# A nanobody against pseudoazurin, change by change

The surface this nanobody covered on pseudoazurin, a small copper protein from Rhodobacterales, was made mostly of loops, with a short helical stretch alongside. Leucine, threonine and proline side chains formed a modest nonpolar patch, bordered by lysines, an arginine and a glutamate.

Target sequence: MAEGTVHEVQMLNKHPDDKKKKNVFMPDIVRAMPGDTIRFVSVDKGHNSVSDKNMMPEGAEGWESKLSKDFEVTLTVEGTYGYYCTPHRSLGMVGLILVGDPSSNYEACKAAKQKGKAKKVYKDIFERADAMLAAEG

Starting nanobody: QVQLVESGGGLVQAGGSLRLSCVVSGSISSRYFMGWYRQAPGKQRELVAAITSDGETVYVDSVKGRFTISKDNAKKTVYLQMNSLKPEDTADYFCNLVDLRNGDIDVWGQGTQVTVSS

Predicted structure:
Amino acid sequence: MAEGTVHEVQMLNKHPDDKKKKNVFMPDIVRAMPGDTIRFVSVDKGHNSVSDKNMMPEGAEGWESKLSKDFEVTLTVEGTYGYYCTPHRSLGMVGLILVGDPSSNYEACKAAKQKGKAKKVYKDIFERADAMLAAEG
Amino acid sequence: QVQLVESGGGLVQAGGSLRLSCVVSGSISSRYFMGWYRQAPGKQRELVAAITSDGETVYVDSVKGRFTISKDNAKKTVYLQMNSLKPEDTADYFCNLVDLRNGDIDVWGQGTQVTVSS
């Protein structure tokens, strides 16, 4: 029996492939299975990871990492998880994790109220997540 | 309703100092984040310094050693002491508050202009 996979998410001041994208999680969509771990890596300082309480499956525990620190969370509850960087939330530093069957709260997450630039960033994220899930069948 | 009011900006010669204040009105939990950000014309808003309710601080490299963030819990105020100011510090300075227990509270002030002349 294999242990869960560890997914690395870098916290960056600037996207390496698109210099216009500042303050990013990379990747900003993670496709995971229940029991997988997300490892947030503080490549640049001034970032953290905080689960969005309005974008979590029922029964999941939230998380809140310290600024400029590496952080791991193991996710066991299936569903859709939104998260953000506290200093840069309104500036668009947000991400999405899809664990197992994301459907229980996926549409609720798409409809969640977003702040500032996060609205446009999540629109792009959910368009890509839609395509990813459609390709799975 | 949570509101933030910045003050303390102005015109100062290079090498000078300013102290910015951000006063919080309204009810917030005991767990929060407050940060100072700046935005020069045509540039994106960027983090300058931050402080959490438990006193942890973060500074960007360009201001480390020159700027100090601090808080006064009784006055519900966060300060940014800016020393050894340079023309490149010229910007609108904004404070932001995030209530870490109540994520629906993520508010910005209206800003205070800092202009550093050579």

Every structure and outcome here reflects how a predictive model saw the interface, and none was measured at the bench. Numbering runs sequentially along each chain, with no antibody scheme applied.

At the start, binder F33 in CDR1 lay against target L67, T86 and P87, while framework Y37 hydrogen-bonded to the target's P87 backbone. Binder R31 paired with target E64, and CDR3 ran past target N54, R89 and K115. Each step modified the best design so far, called the template, and was compared with it. All changes were in the binder.

## Step 1: F33Y + L100R

F33Y + L100R was expected to enhance affinity greatly. In CDR1, Y33 kept the phenylalanine's contacts with target L67, T86 and P87. In CDR3, leucine had merely rested against target E64, whereas R100 formed a salt bridge with it, hydrogen-bonded to S51 and K53, and touched V50, although it came close to K53's like charge.

Elsewhere, binder D104 gained a salt bridge to target R89, while binder L47 left P87 and G103 lost its backbone bond to R89. Pairing a cation with E64 was a plausible source of the gain, but the changes were not separated. Both entered the template.

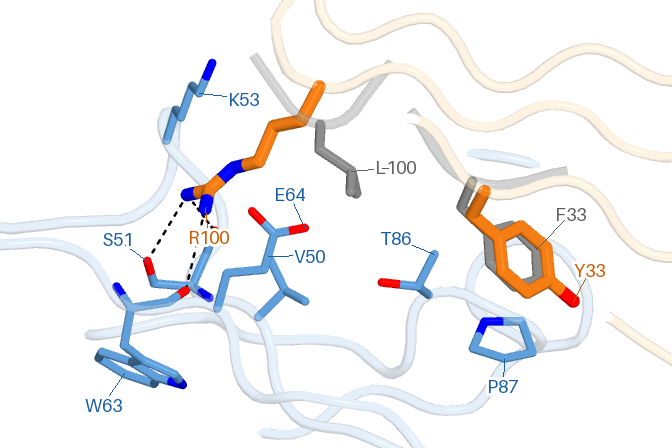
L100R and F33Y near target S51, K53, E64, T86 and P87, with old side chains gray, new ones orange and target residues blue. Dashes in these pictures mark polar contacts in a single prediction; only those that persist from model to model count as bonds in the text.

## Step 2: Y33W + V58E

Y33W + V58E ranked far lower than the template. W33 touched the same target residues as tyrosine had. In CDR2, valine had contacted target G46 and L67, but E58 kept only L67. Binder D104 traded its R89 salt bridge for a hydrogen bond to N54, R100 moved off K53, and L47 returned to P87. The larger ring may have shifted the fit, or a carboxylate may have been unwelcome beside a leucine. Neither change was kept.

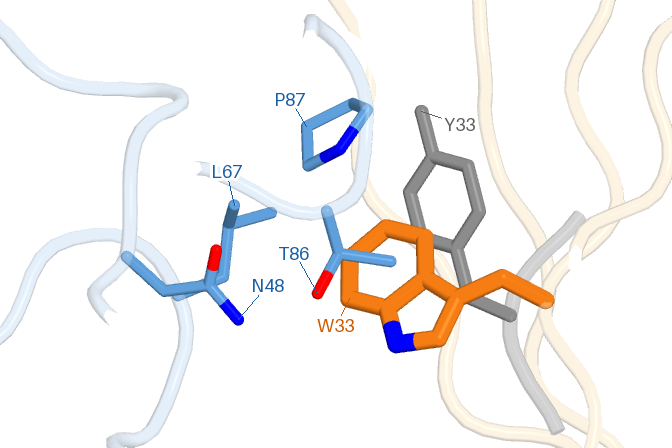
Y33W with target N48, L67, T86 and P87.

## Step 3: Y33N

Y33N was predicted to be strongly deleterious. Tyrosine had covered target L67, T86 and P87, and with asparagine the binder could no longer be placed reliably. A short polar amide probably could not replace the ring's broad face over that patch, so Y33 stayed.

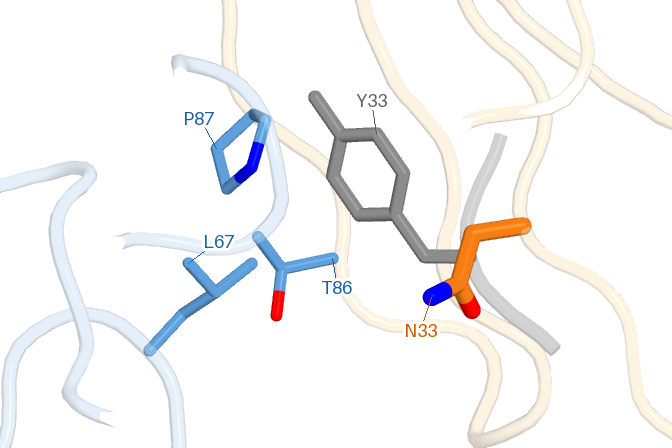
Y33N beside target L67, T86 and P87.

## Step 4: Y33P + T52R

A large drop in affinity was predicted for Y33P + T52R. The complex became too uncertain to assign new contacts. Proline removed the ring from the nonpolar patch, while in CDR2 a threonine that had only grazed target L67 became a long cation near target K66. Either could have been responsible, and the pair was dropped.

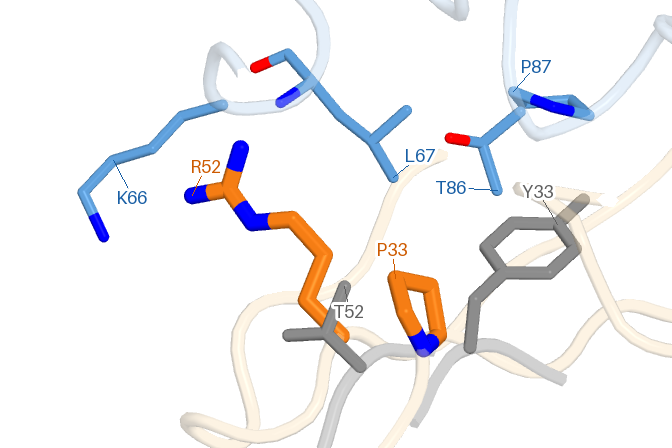
Y33P and T52R, laid onto the earlier pose, with target K66, L67, T86 and P87.

## Step 5: D104F

D104F was expected to hurt badly. The CDR3 aspartate had formed a salt bridge with target R89, and the phenylalanine variant had no dependable docking arrangement. A bulky neutral ring presumably suited this basic edge of the site much less than a small anion. The template kept D104.

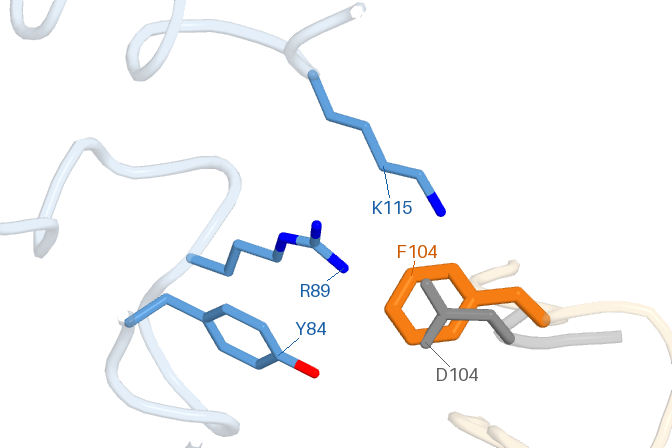
D104F near target Y84, R89 and K115.

## Step 6: T52F + E56W

T52F + E56W also ranked far lower and was set aside. In the template, CDR2 residue E56 lay along target K66 and paired with its charge, while T52 just brushed L67. With aromatics at both positions, the binder's placement was unresolved. Loss of the charge pair and crowding were both reasonable explanations.

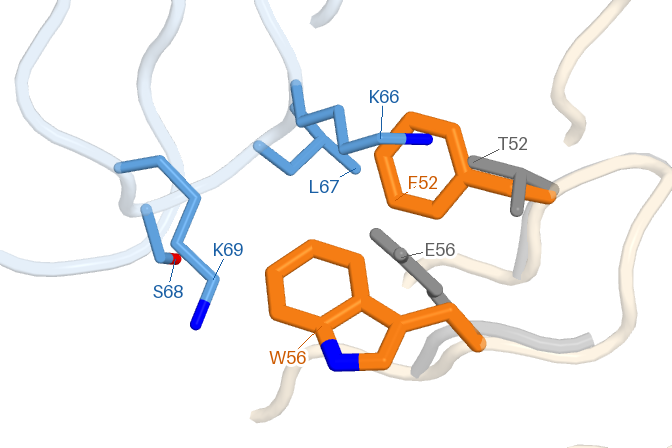
E56W and T52F, laid onto the earlier pose, with target K66, L67, S68 and K69.

## Step 7: D104H

D104H was expected to reduce affinity sharply. As with phenylalanine, no trustworthy complex emerged. Histidine can hydrogen-bond but offers no negative charge to target R89, which suggested that polarity alone was insufficient here. Aspartate remained.

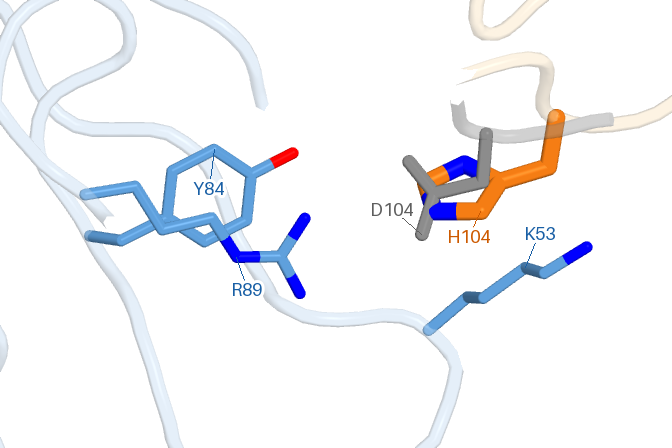
D104H near target K53, Y84 and R89.

## Step 8: R100F

R100F was predicted to be highly deleterious. The CDR3 phenylalanine leaned on target E64 and T86, but gave up arginine's salt bridge to E64 and the contacts with V50, S51 and K53. The bridge from binder D104 to target R89 disappeared too. Nonpolar contact seemed a poor substitute for the charged network, and R100 was retained.

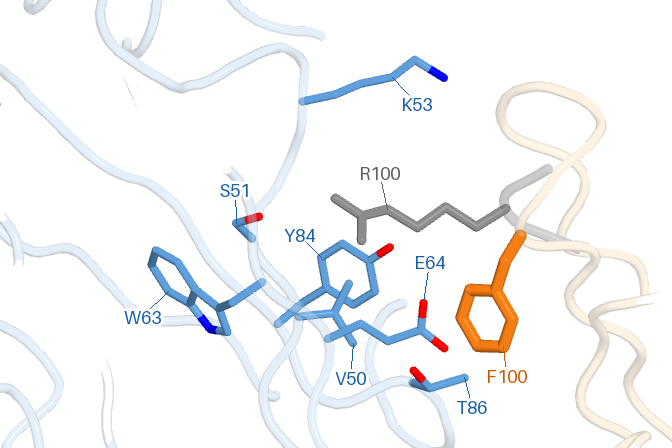
R100F among target V50, S51, K53, E64 and T86.

## Step 9: R100W

With R100W, the design again ranked far below the template. Tryptophan settled against target E64 and T86 and added a hydrogen bond to T86, yet arginine's network and the D104 bridge to R89 were lost as before. Neither size nor a neutral donor apparently made up for the positive charge, so the change was discarded.

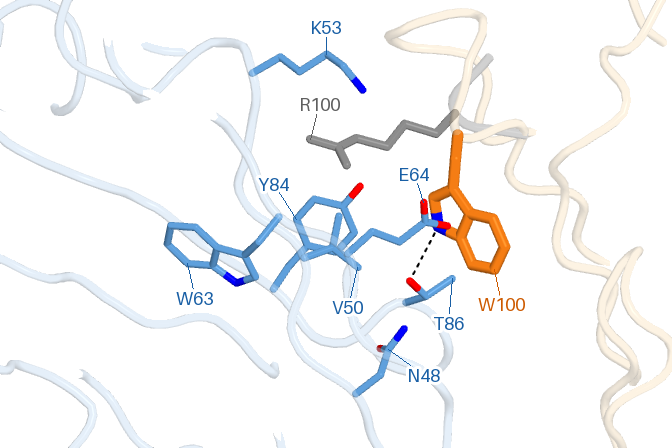
R100W among target V50, K53, E64 and T86.

## Step 10: D104P

D104P was expected to weaken binding severely and was not adopted. The model found no convincing position for the binder. Proline may have distorted CDR3, but it shared a simpler feature with phenylalanine and histidine: none could supply the anion that had faced target R89.

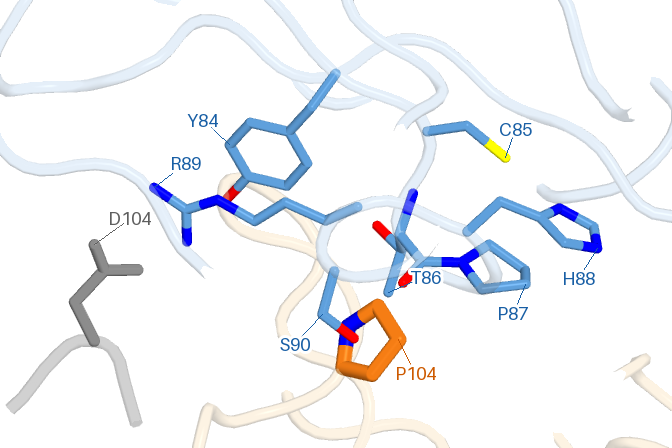
D104P, laid onto the earlier pose, with target Y84, T86, P87, R89 and S90.

## Step 11: D54A + V58G

D54A + V58G was predicted to hurt a great deal. These CDR2 changes removed the aspartate that paired with target K66 and the valine side chain that covered G46 and L67, leaving the docking uncertain. With ionic and nonpolar contacts removed together, the cost could not be assigned to either. The template was unchanged.

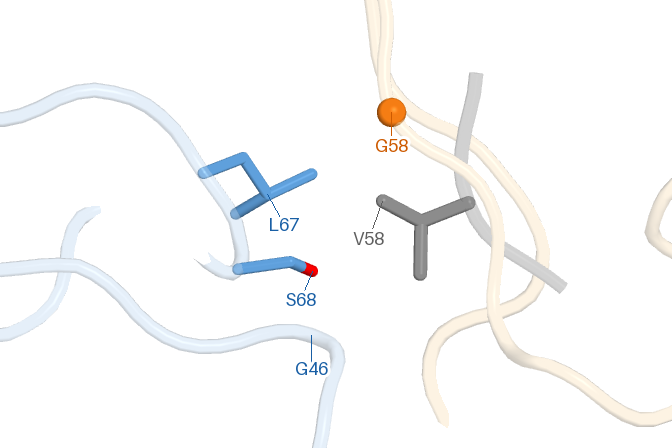
V58G beside target G46, L67 and S68.

## Step 12: R100A + D106W

R100A + D106W ranked far lower, and neither CDR3 change was carried forward. Alanine could not span the distance to target E64 as arginine had, and tryptophan replaced an aspartate lying against target K115. No reliable interface was modelled. This fitted the other results at position 100, though D106W may have contributed.

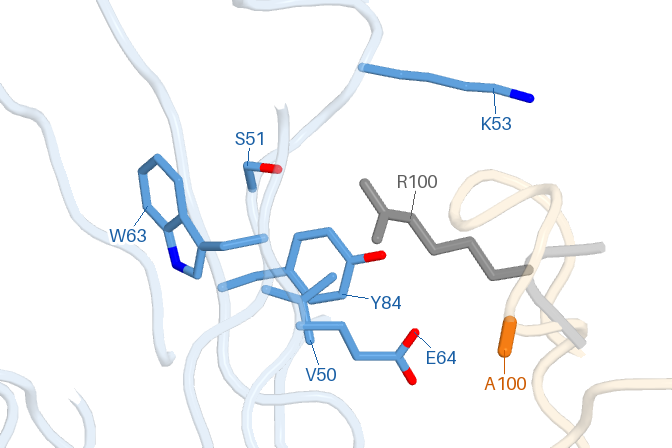
R100A near target V50, S51, K53 and E64.

## Step 13: Y33P

Y33P alone was expected to reduce affinity greatly. Without the tyrosine over target L67, T86 and P87, the binder again lacked a well-defined placement, perhaps also because proline constrained the backbone. This change was therefore enough to account for step 4, leaving the effect of T52R unknown. Y33 stayed.

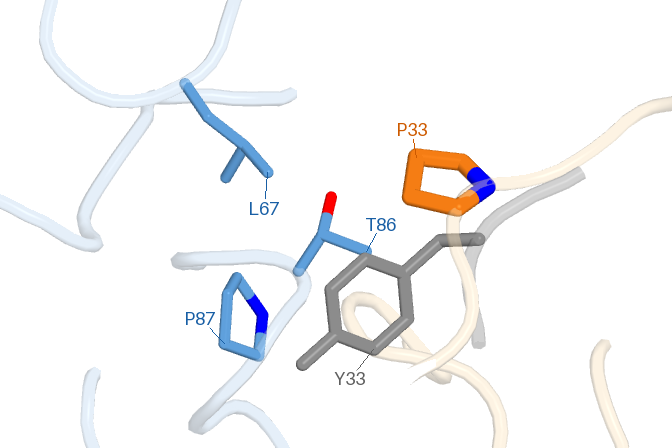
Y33P, laid onto the earlier pose, with target L67, T86 and P87.

## Step 14: G103P

G103P was predicted to be beneficial. The CDR3 glycine had made no persistent contact in the template, whereas the backbone of P103 hydrogen-bonded to target R89, restoring a link seen in the starting design. Binder R100 lost its V50 contact and its backbone-mediated bonds with S51 and K53. Proline may have held the loop in a shape suited to R89, outweighing those losses. P103 joined the template.

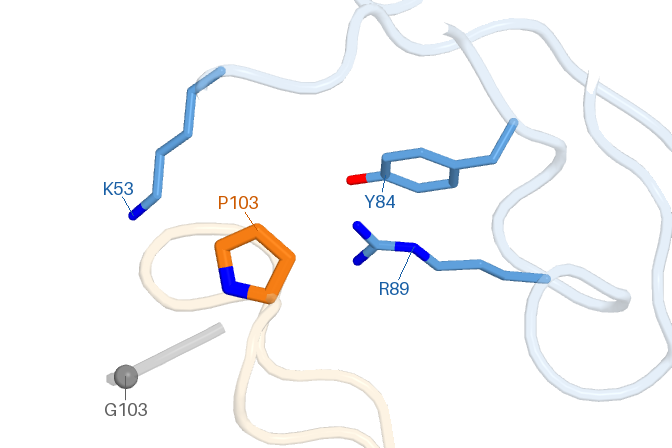
G103P, with the old binder laid onto the new pose, near target K53, Y84 and R89.

## Step 15: V98P + D106V

V98P + D106V was expected to hurt substantially. In CDR3, V98 had touched target T86 and D106 had touched K115. The variant docked differently, with P98 against target D130 and A134 and V106 making no lasting contact. Proline may have disturbed the base of the loop, or the acid may have been missed. Both changes were rejected.

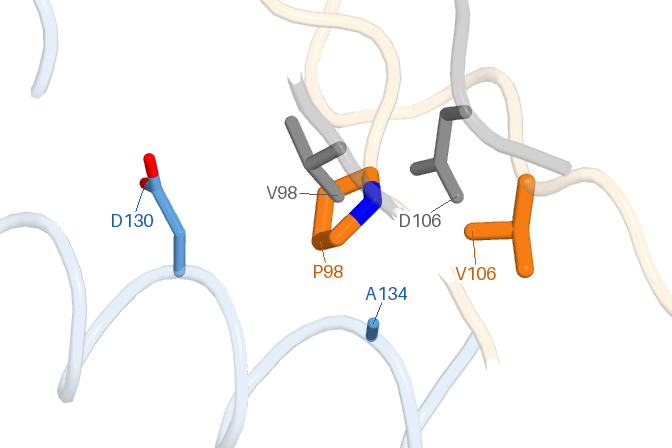
V98P and D106V, with the old binder laid onto the new pose, alongside target D130 and A134.

## Step 16: S30N

S30N was predicted to be neutral. Neither serine nor asparagine at this CDR1 position engaged the target consistently, so exchanging one small polar group for another probably mattered little. The template kept S30.

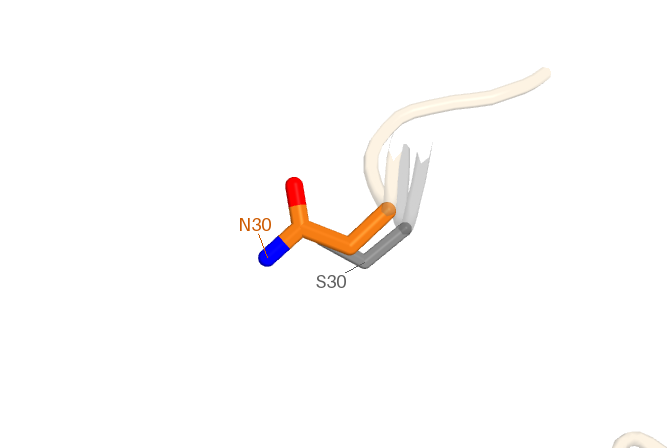
S30N, with no target residue close enough to be drawn.

## Step 17: T57I + V98I

T57I + V98I was expected to enhance affinity. Position 57 in CDR2 made no stable target contact before or after, and I98 in CDR3 touched target T86 just as valine had. Binder E56 gained contact with target L67, V58 with G46, and P103 with K53, while Y33 moved off L67 and framework W108 off L91. A subtle reseating may have helped, but the contacts did not single out either change. Both were kept.

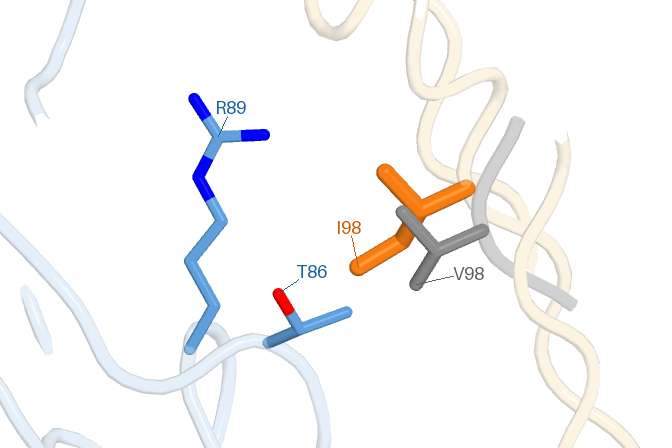
V98I beside target T86 and R89.

## The resulting design

The best design carried F33Y + T57I + V98I + L100R + G103P. It ranked far higher than the starting nanobody, and its interface was predicted with confidence.

Final sequence: QVQLVESGGGLVQAGGSLRLSCVVSGSISSRYYMGWYRQAPGKQRELVAAITSDGEIVYVDSVKGRFTISKDNAKKTVYLQMNSLKPEDTADYFCNLIDRRNPDIDVWGQGTQVTVSS

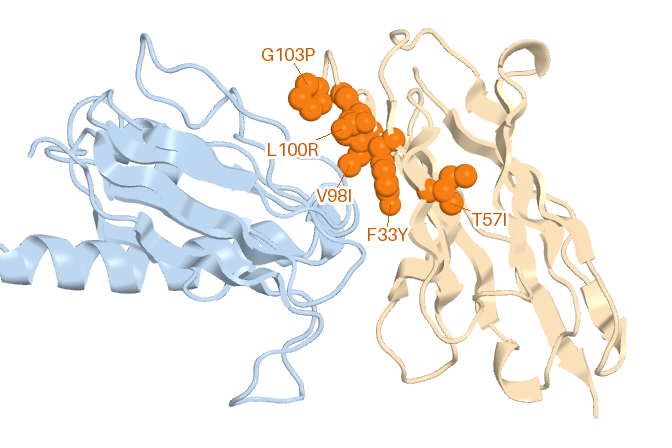
The whole final complex, with the target pale blue, the binder pale orange and side chains that differ from the start as orange spheres.

## What this target wants from a binder

At the centre, the predictions favored an aromatic ring at binder position 33 over target T86 and P87. Tyrosine served well, asparagine and proline did not, and tryptophan was tried only with another change. Around it, nonpolar I98 met target T86 and V58 met G46 and L67. The framework took part too, with Y37 and L47 against target P87 and W108 bonded to S90, though these positions were never varied.

At the rim, the predictions favored complementary charge. Target E64 was best served by arginine at binder position 100, alongside R31. Target K66 faced binder D54 and E56, each changed only as part of a pair. Position 104 favored aspartate over every replacement tried, although its partner shifted: in the final model it bonded to target N54 and the K115 backbone, while D106 took over the salt bridge to R89.

Proline was favored at 103, where the backbone met target R89, but disfavored at 33 and 104. The predictions argued chiefly against giving up the ring at 33, putting aromatics in place of R100 or D104, and stripping acidic groups from the loops facing the target's lysines and arginine.